The site on DsrE, a bacterial sulfur reduction protein, poses a problem of mixed chemistry. Lysines and acidic side chains share its helices and loops with a few hydrophobic residues, so a binder must accommodate both kinds of charge while finding nonpolar surface to cover.

Target sequence: MKLGIILQSNNPEHIWNALRLAITSLKAEHFVTIFLMNEGVEVDTIDDTEDFDISKKLEKYKQLDGKIFACGTCLKVRGKAKVESCPTSSMEELLKMIEESDKVLVFS

Starting antibody Fv: VH: EVQLVQSGAEVKKPGESLKISCKGSGYTFTEYYIGWVRQMPGKGLEWMGMIFPYNSLTRYSEKFKVQVTISADKSISTAYLQWSSLKASDTAMYYCARPDDDTKEYKSYWGQGTLVTVSS VL: DIVMTQTPLSLSVTPGQPASISCRSSQSLTFDKGYAFLHWYLQKPGQSPQLLIYEGSNRASGVPDRFSGSGSGTDFTLKISRVEAEDVGVYYCMQDDKWRYTFGQGTKVEIK

The predicted pose of the binder on its target:
């Protein structure tokens, strides 16, 4: 199936679990797209902790051909140019992801 | 404690069928791939393929995808490696392995091996 | 399939001397943050393989610090600073990118 994930949180545990589900879904040969919006566009600024290895999980997700996009307007509002190694995207692309996905989950 | 226990040694003739087993315990069987590795006498390790018992997804190396069948019975936490018609060149040690998944420290668990001897 | 090539295929080492084993992959096994889909195993005589080094450079639990892994991209190295009698066996590199696994040919280490 095609799984869409809207990640809106900068809470380390929320991000960590979203990435764990995304990687598990790729493991089962599902297609996964993550769309970062709101505080979620800060994902590349979160330091890894003993409990939450976010940067490691994010790089693993990308290497396993996981798709990830960042809301351009959300970046502009925060004065942030980009999410590291993540294409900047739009509401039209989010709508396309929603239309093409079999399931859409929101982590907030 | 995670354990992988394999079925016992087999002595077979060319043309016979065979199904060997690997029973997993100490973990949730459906959450991890179980893979099979061949080691011919005096030779190195060769990855044959694996199964994800959650959805029965199989992944074969190109070399083995038409030679063997990998399956699982999740009701008894057991994976299988199967030949429809054995050849003398199938004489080898066969290991099952559970590769690491989603842990902070990479861990890899191996069965004790099943020796298969195919001779006339 | 990703091809893994080990050199040398055999080593005979005087106890206490260093040893070095190279592994080269047909495709890159690393990405920007240093994570590597490359692991090292030792198979001692009559035993199942056991993990030594994971993700390029991390020692598995209980592995002595005389073992070290390094490398990036397509080129990886396992070093033993001082070979001991218990280190005898066959060493394998293995890659697990995208849940498609391949082993190197193995390097047999013997005490001379």
């Amino acid at each position: 199936m095609k799984l869409g994930i809207i990640l809106q949180s900068n809470n380390p545990e929320h991000i960590w679990n979203a990435l764990r589900l995304a990687i598990t879904s790729l493991k089962a040969e599902h297609f996964v797209t993550i769309f970062l919006m709101n505080e979620g566009v800060e994902v590349d600024t979160i330091d890894d902790t003993e409990d939450f290895d976010i940067s490691k999980k994010l790089e693993k997700y990308k290497q396993l051909d996981g798709k990830i996009f960042a809301c351009g307007t959300c970046l502009k509002v925060r004065g942030k140019a980009k999410v590291e190694s993540c294409p900047t995207s739009s509401m039209e692309e989010l709508l396309k992801m929603i239309e093409e996905s079999d399931k859409v989950l929101v982590f907030s | 404690e995670v354990q992988l226990v394999q079925s016992g040694a087999e002595v077979k003739k060319p043309g016979e069928s065979l199904k060997i087993s690997c029973k997993g315990s100490g973990y949730t069987f459906t959450e991890y791939y179980i893979g099979w590795v061949r080691q011919m006498p005096g030779k190195g390790l060769e990855w044959m393929g694996m199964i994800f018992p959650y959805n029965s997804l199989t992944r074969y190396s190109e070399k083995f995808k038409v030679q063997v069948t990998i399956s699982a019975d999740k009701s008894i936490s057991t994976a299988y490696l199967q030949w429809s018609s054995l050849k003398a060149s199938d004489t080898a040690m066969y290991y099952c392995a559970r590769p690491d998944d989603d842990t902070k420290e990479y861990k890899s668990y191996w069965g004790q091996g099943t020796l298969v001897t195919v001779s006339s | 399939d990703i091809v893994m090539t080990q050199t040398p295929l055999s080593l005979s080492v005087t106890p206490g001397q260093p040893a070095s084993i190279s592994c080269r992959s047909s495709q890159s096994l690393t990405f920007d943050k240093g994570y590597a889909f490359l692991h090292w195993y030792l198979q001692k005589p009559g035993q199942s393989p056991q993990l030594l080094i994971y993700e390029g450079s991390n020692r598995a639990s209980g592995v002595p610090d005389r073992f070290s892994g390094s490398g990036s991209g397509t080129d990886f190295t396992l070093k033993i600073s001082r070979v001991e009698a218990e280190d005898v066996g066959v060493y394998y590199c293995m890659q697990d990118d995208k849940w498609r696994y391949t082993f190197g040919q193995g390097t047999k280490v013997e005490i001379k």

All structures and verdicts on binding here come from computation, not experiment. The prefixes H: and L: mark the antibody's heavy and light chains, target residues have no prefix, and numbering runs sequentially along each chain.

## Asparagine at H:59

Swapping R to N at position H:59 scores far below the starting design. This CDR-H2 arginine lies against E29 and forms a salt bridge with it. The variant cannot be placed reliably, but a short, neutral amide presumably gives up that charge pairing.

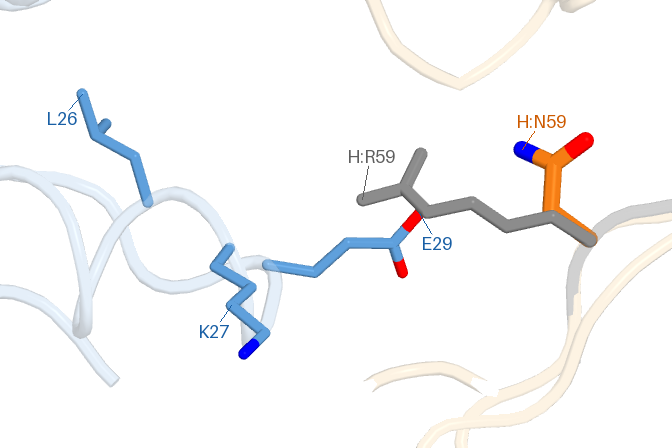
R (gray) to N (orange) at position H:59, with the variant laid onto the earlier pose and target residues L26, K27 and E29 in blue. The close-ups each come from a single predicted structure, whose polar contacts are dashed; only those that persist from model to model count as bonds in the text.

## Tyrosine at H:59

With R to Y at position H:59, the modelled interaction gets weaker. Tyrosine offers more packing surface than asparagine, yet it cannot replace the salt bridge to E29 either. Its actual contacts are uncertain, and the working design keeps arginine.

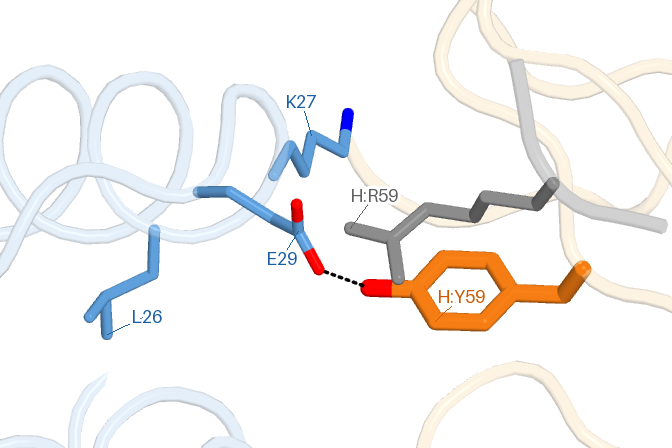
R to Y at position H:59, with target L26, K27 and E29.

## Proline at L:31

The variant with F to P at position L:31 ranks far lower. In CDR-L1, the phenylalanine rests against Q63. Proline removes the aromatic ring and restricts the backbone, which may distort the loop, though there is no dependable structure to confirm this.

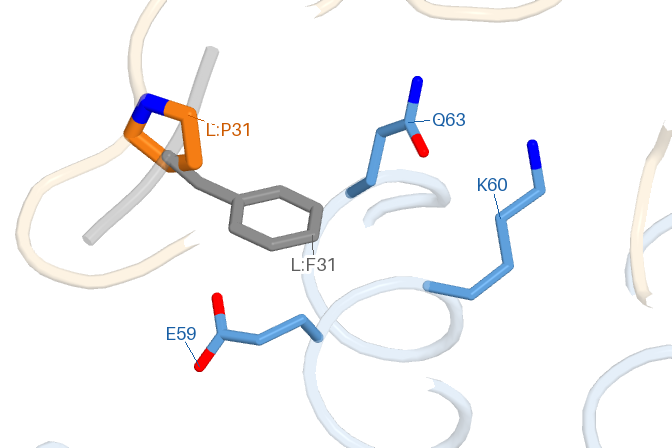
F to P at position L:31, with target E59, K60 and Q63.

## Valine at H:57

Changing L to V at position H:57 ranks higher and gives a new working design. Both side chains touch A28 and E29 from CDR-H2. Elsewhere, H:N55 gains packing against A28 and L:Y35 a hydrogen bond to D48, while H:R59 loses its packing against E29. The smaller residue may let the loop settle more comfortably.

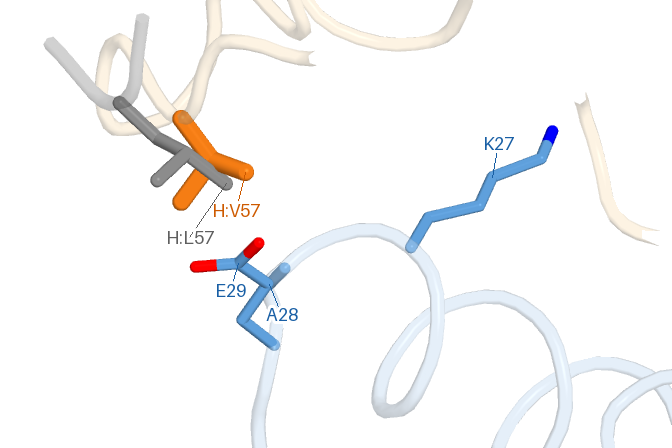
L to V at position H:57, with target K27, A28 and E29.

## Tyrosine at H:57

The swap of V to Y at position H:57 scores below the working design, so valine stays. No trustworthy pose emerges, but a large ring plausibly crowds the spot where valine meets A28 and E29.

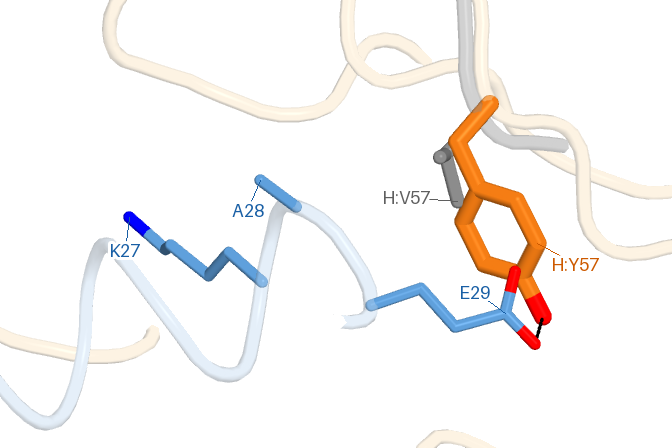
V to Y at position H:57, with target K27, A28 and E29.

## Tyrosine at H:104

Going from K to Y at position H:104 leaves the ranking about level. This CDR-H3 lysine hydrogen-bonds to the backbone of T49 and E50 and lies against E50 and D53. Tyrosine drops those bonds, touches all three residues and keeps the main-chain bond to K56, while L:D97 loses packing against Q63. The changes seem to cancel, and lysine is retained.

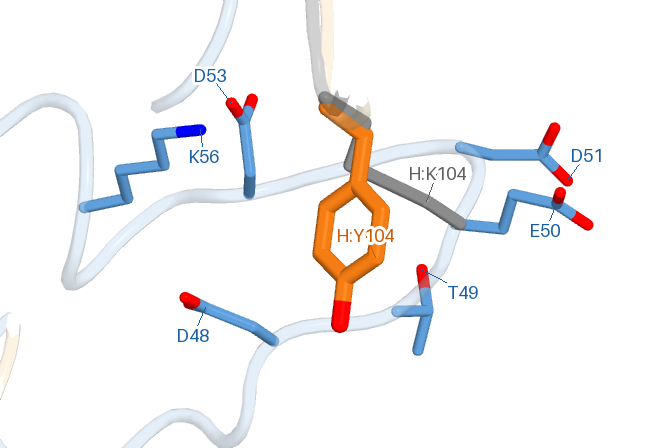
K to Y at position H:104, with target T49, E50, D53 and K56.

## Tryptophan at L:37

With F to W at position L:37, the modelled interaction gets stronger, and the swap is kept. Phenylalanine in this CDR-L1 position reaches only Q63, whereas the larger indole also covers K60. That added surface apparently outweighs losing the L:F31 contact with Q63 and the L:Y35 bond to D48.

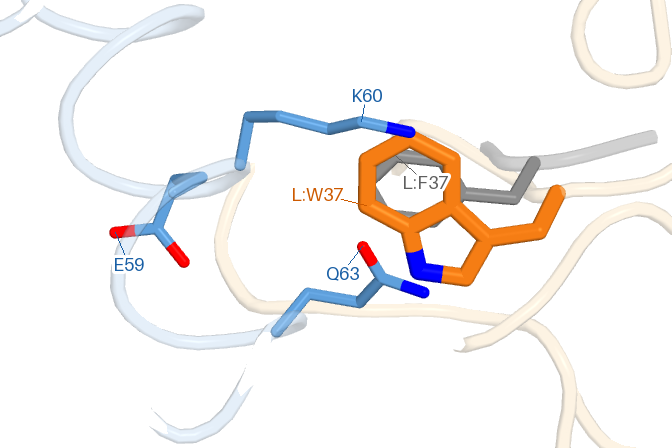
F to W at position L:37, with target E59, K60 and Q63.

## Glycine at H:103

The variant carrying T to G at position H:103 scores about the same and is not adopted. Threonine bonds to K56 through its backbone, while glycine only grazes D53, K56 and K57. Neighboring H:K104 gains contact with E50, which may compensate.

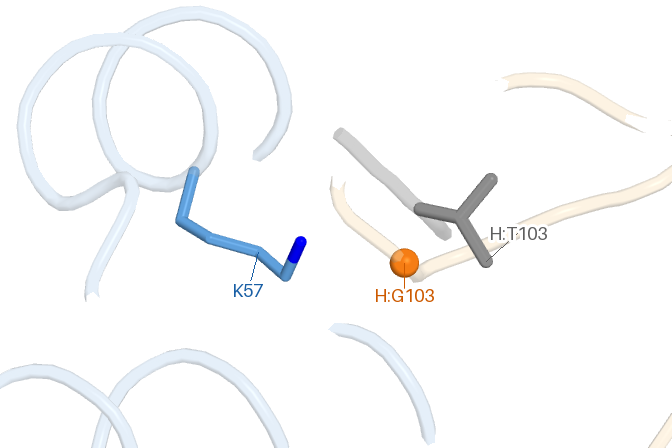
T to G at position H:103, with target K57.

## Leucine at H:33

Swapping Y to L at position H:33 ranks better and joins the working design. Leucine preserves this CDR-H1 position's packing against K27 but gives up tyrosine's hydrogen bond to the K27 backbone. H:R59 now bonds to that backbone and lies against E29 again, suggesting that the hydroxyl was in its way. L:W99 also reaches I23, while H:V57 loses touch with A28.

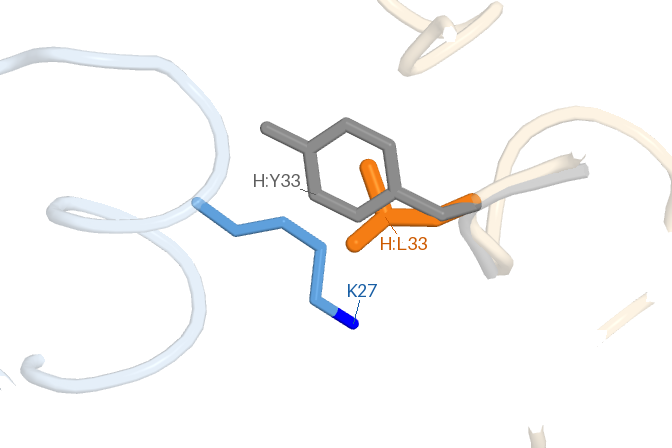
Y to L at position H:33, with target K27.

## Tyrosine at H:101

After the swap of D to Y at position H:101, the modelled interaction gets much weaker. The CDR-H3 aspartate forms a salt bridge with K27, whereas tyrosine finds no lasting partner. L:W99 also loses I23, although L:E55 gains packing against K56. The missing charge pair is the likeliest cause, and aspartate stays.

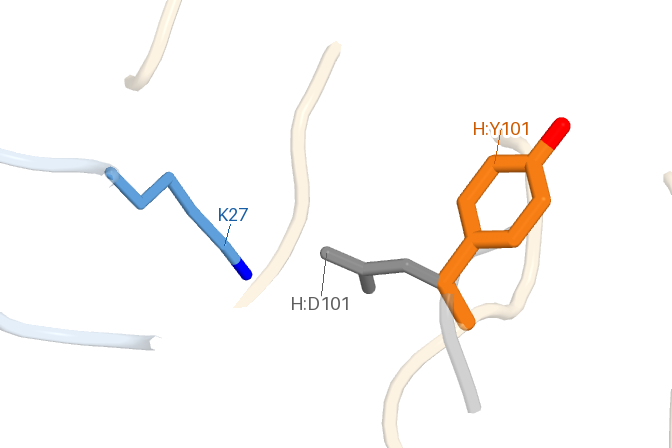
D to Y at position H:101, with target K27.

## Phenylalanine at H:33

Changing L to F at position H:33 ranks on a par with the working design, which keeps leucine. Both residues lean on K27, and L:W99 adds a contact with K60. Since a plain ring is tolerated, tyrosine's drawback here is probably its hydroxyl.

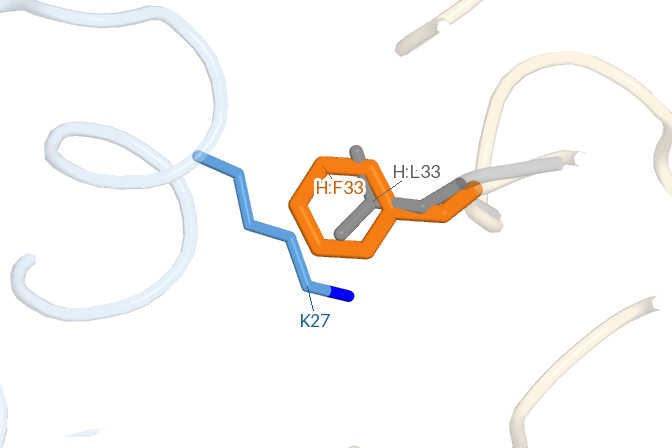
L to F at position H:33, with target K27.

## Serine at L:31

The swap of F to S at position L:31 scores above the working design and is carried forward. Phenylalanine touches Q63 in this comparison, while serine sits against E59 and hydrogen-bonds to it. A small hydroxyl donor plausibly suits that carboxylate. H:K104 also regains a bond to the E50 backbone.

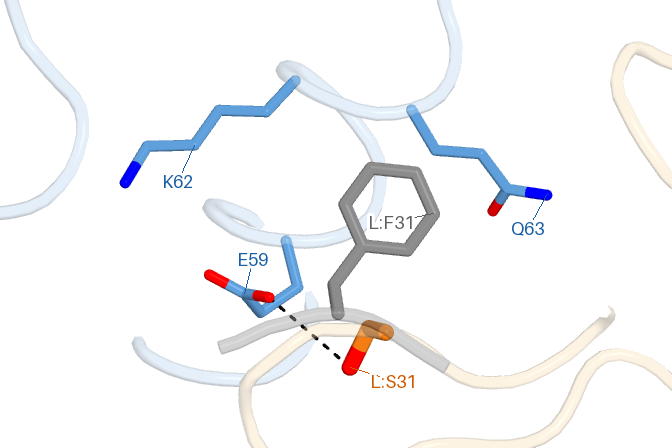
F to S at position L:31, with target E59, K62 and Q63.

## Asparagine at L:97

With D to N at position L:97, the modelled interaction is essentially unchanged, and aspartate remains. Either CDR-L3 residue touches Q63 and hydrogen-bonds to it, so this neutral partner appears not to need a charge. H:K104 loses its main-chain bond to K56 at no evident cost.

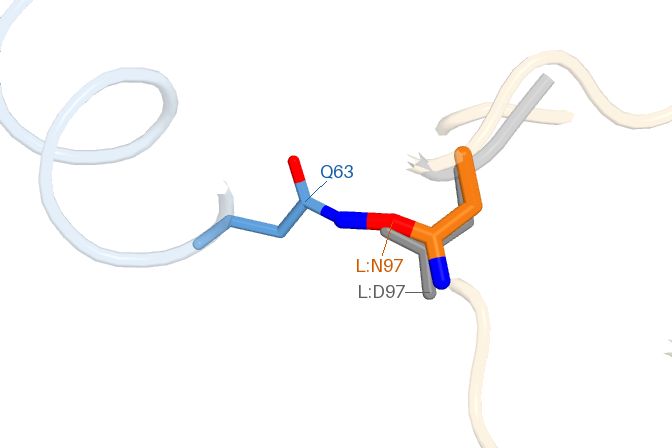
D to N at position L:97, with target Q63.

## Tryptophan at H:59

The variant with R to W at position H:59 ranks worse and is set aside. By now arginine bonds to the backbone of L26 and K27 as well as pairing with E29. Tryptophan holds no stable contact, and L:W37 loses a hydrogen bond to Q63. Bulk seems a poor substitute for arginine's charge and multiple donors.

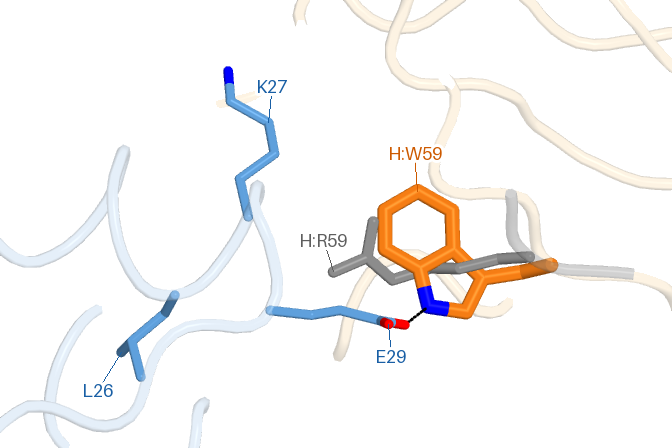
R to W at position H:59, with target L26, K27 and E29.

## Valine at H:52

Swapping F to V at position H:52 scores far below the working design. The CDR-H2 ring spans K27 and A28, but valine reaches only K27. H:N55 loses packing against A28, and hydrogen bonds from H:R59 to L26 and from L:Y35 to S55 disappear. A new H:D102 salt bridge to R20 and an L:Y35 bond to D48 do not make up the difference, suggesting that the ring helps seat its loop.

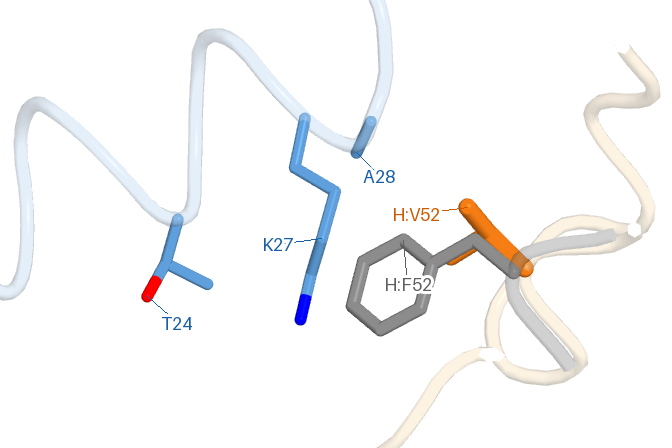
F to V at position H:52, with target T24, K27 and A28.

## The resulting design

The best design overall carries H:L33, H:V57, L:S31 and L:W37. It ranks far higher than the start, and its interface is predicted with moderate confidence.

Final sequences: VH: EVQLVQSGAEVKKPGESLKISCKGSGYTFTEYLIGWVRQMPGKGLEWMGMIFPYNSVTRYSEKFKVQVTISADKSISTAYLQWSSLKASDTAMYYCARPDDDTKEYKSYWGQGTLVTVSS VL: DIVMTQTPLSLSVTPGQPASISCRSSQSLTSDKGYAWLHWYLQKPGQSPQLLIYEGSNRASGVPDRFSGSGSGTDFTLKISRVEAEDVGVYYCMQDDKWRYTFGQGTKVEIK

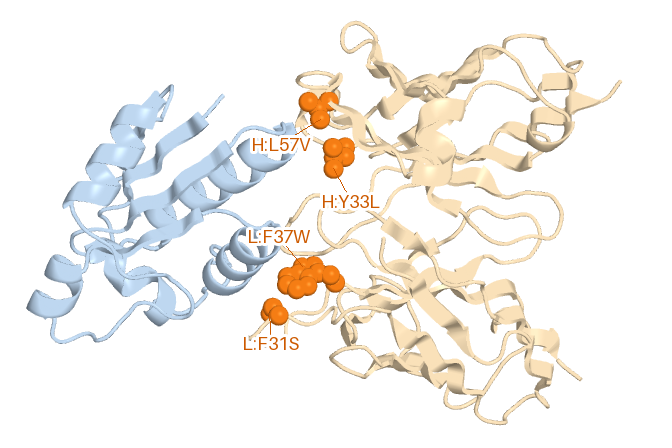
The final complex, with the target pale blue, the binder pale orange and side chains that differ from the start as orange spheres.

## What this target wants

The predictions favor a binder that surrounds K27, A28 and E29, with an acid at H:101 for K27, arginine at H:59 for E29 and the nearby backbone, and an aromatic ring at H:52. Beside these, they prefer compact valine at H:57 and nonpolar leucine or phenylalanine at H:33.

Along the helix bearing E59, K60 and Q63, they favor a small hydrogen-bond donor at L:31 and a broad indole at L:37. Positions H:103, H:104 and L:97 each tolerate the one alternative tried. For predicted binding, the things to avoid are neutral replacements at H:59 or H:101, a small side chain at H:52, tyrosine at H:33 or H:57, and proline at L:31.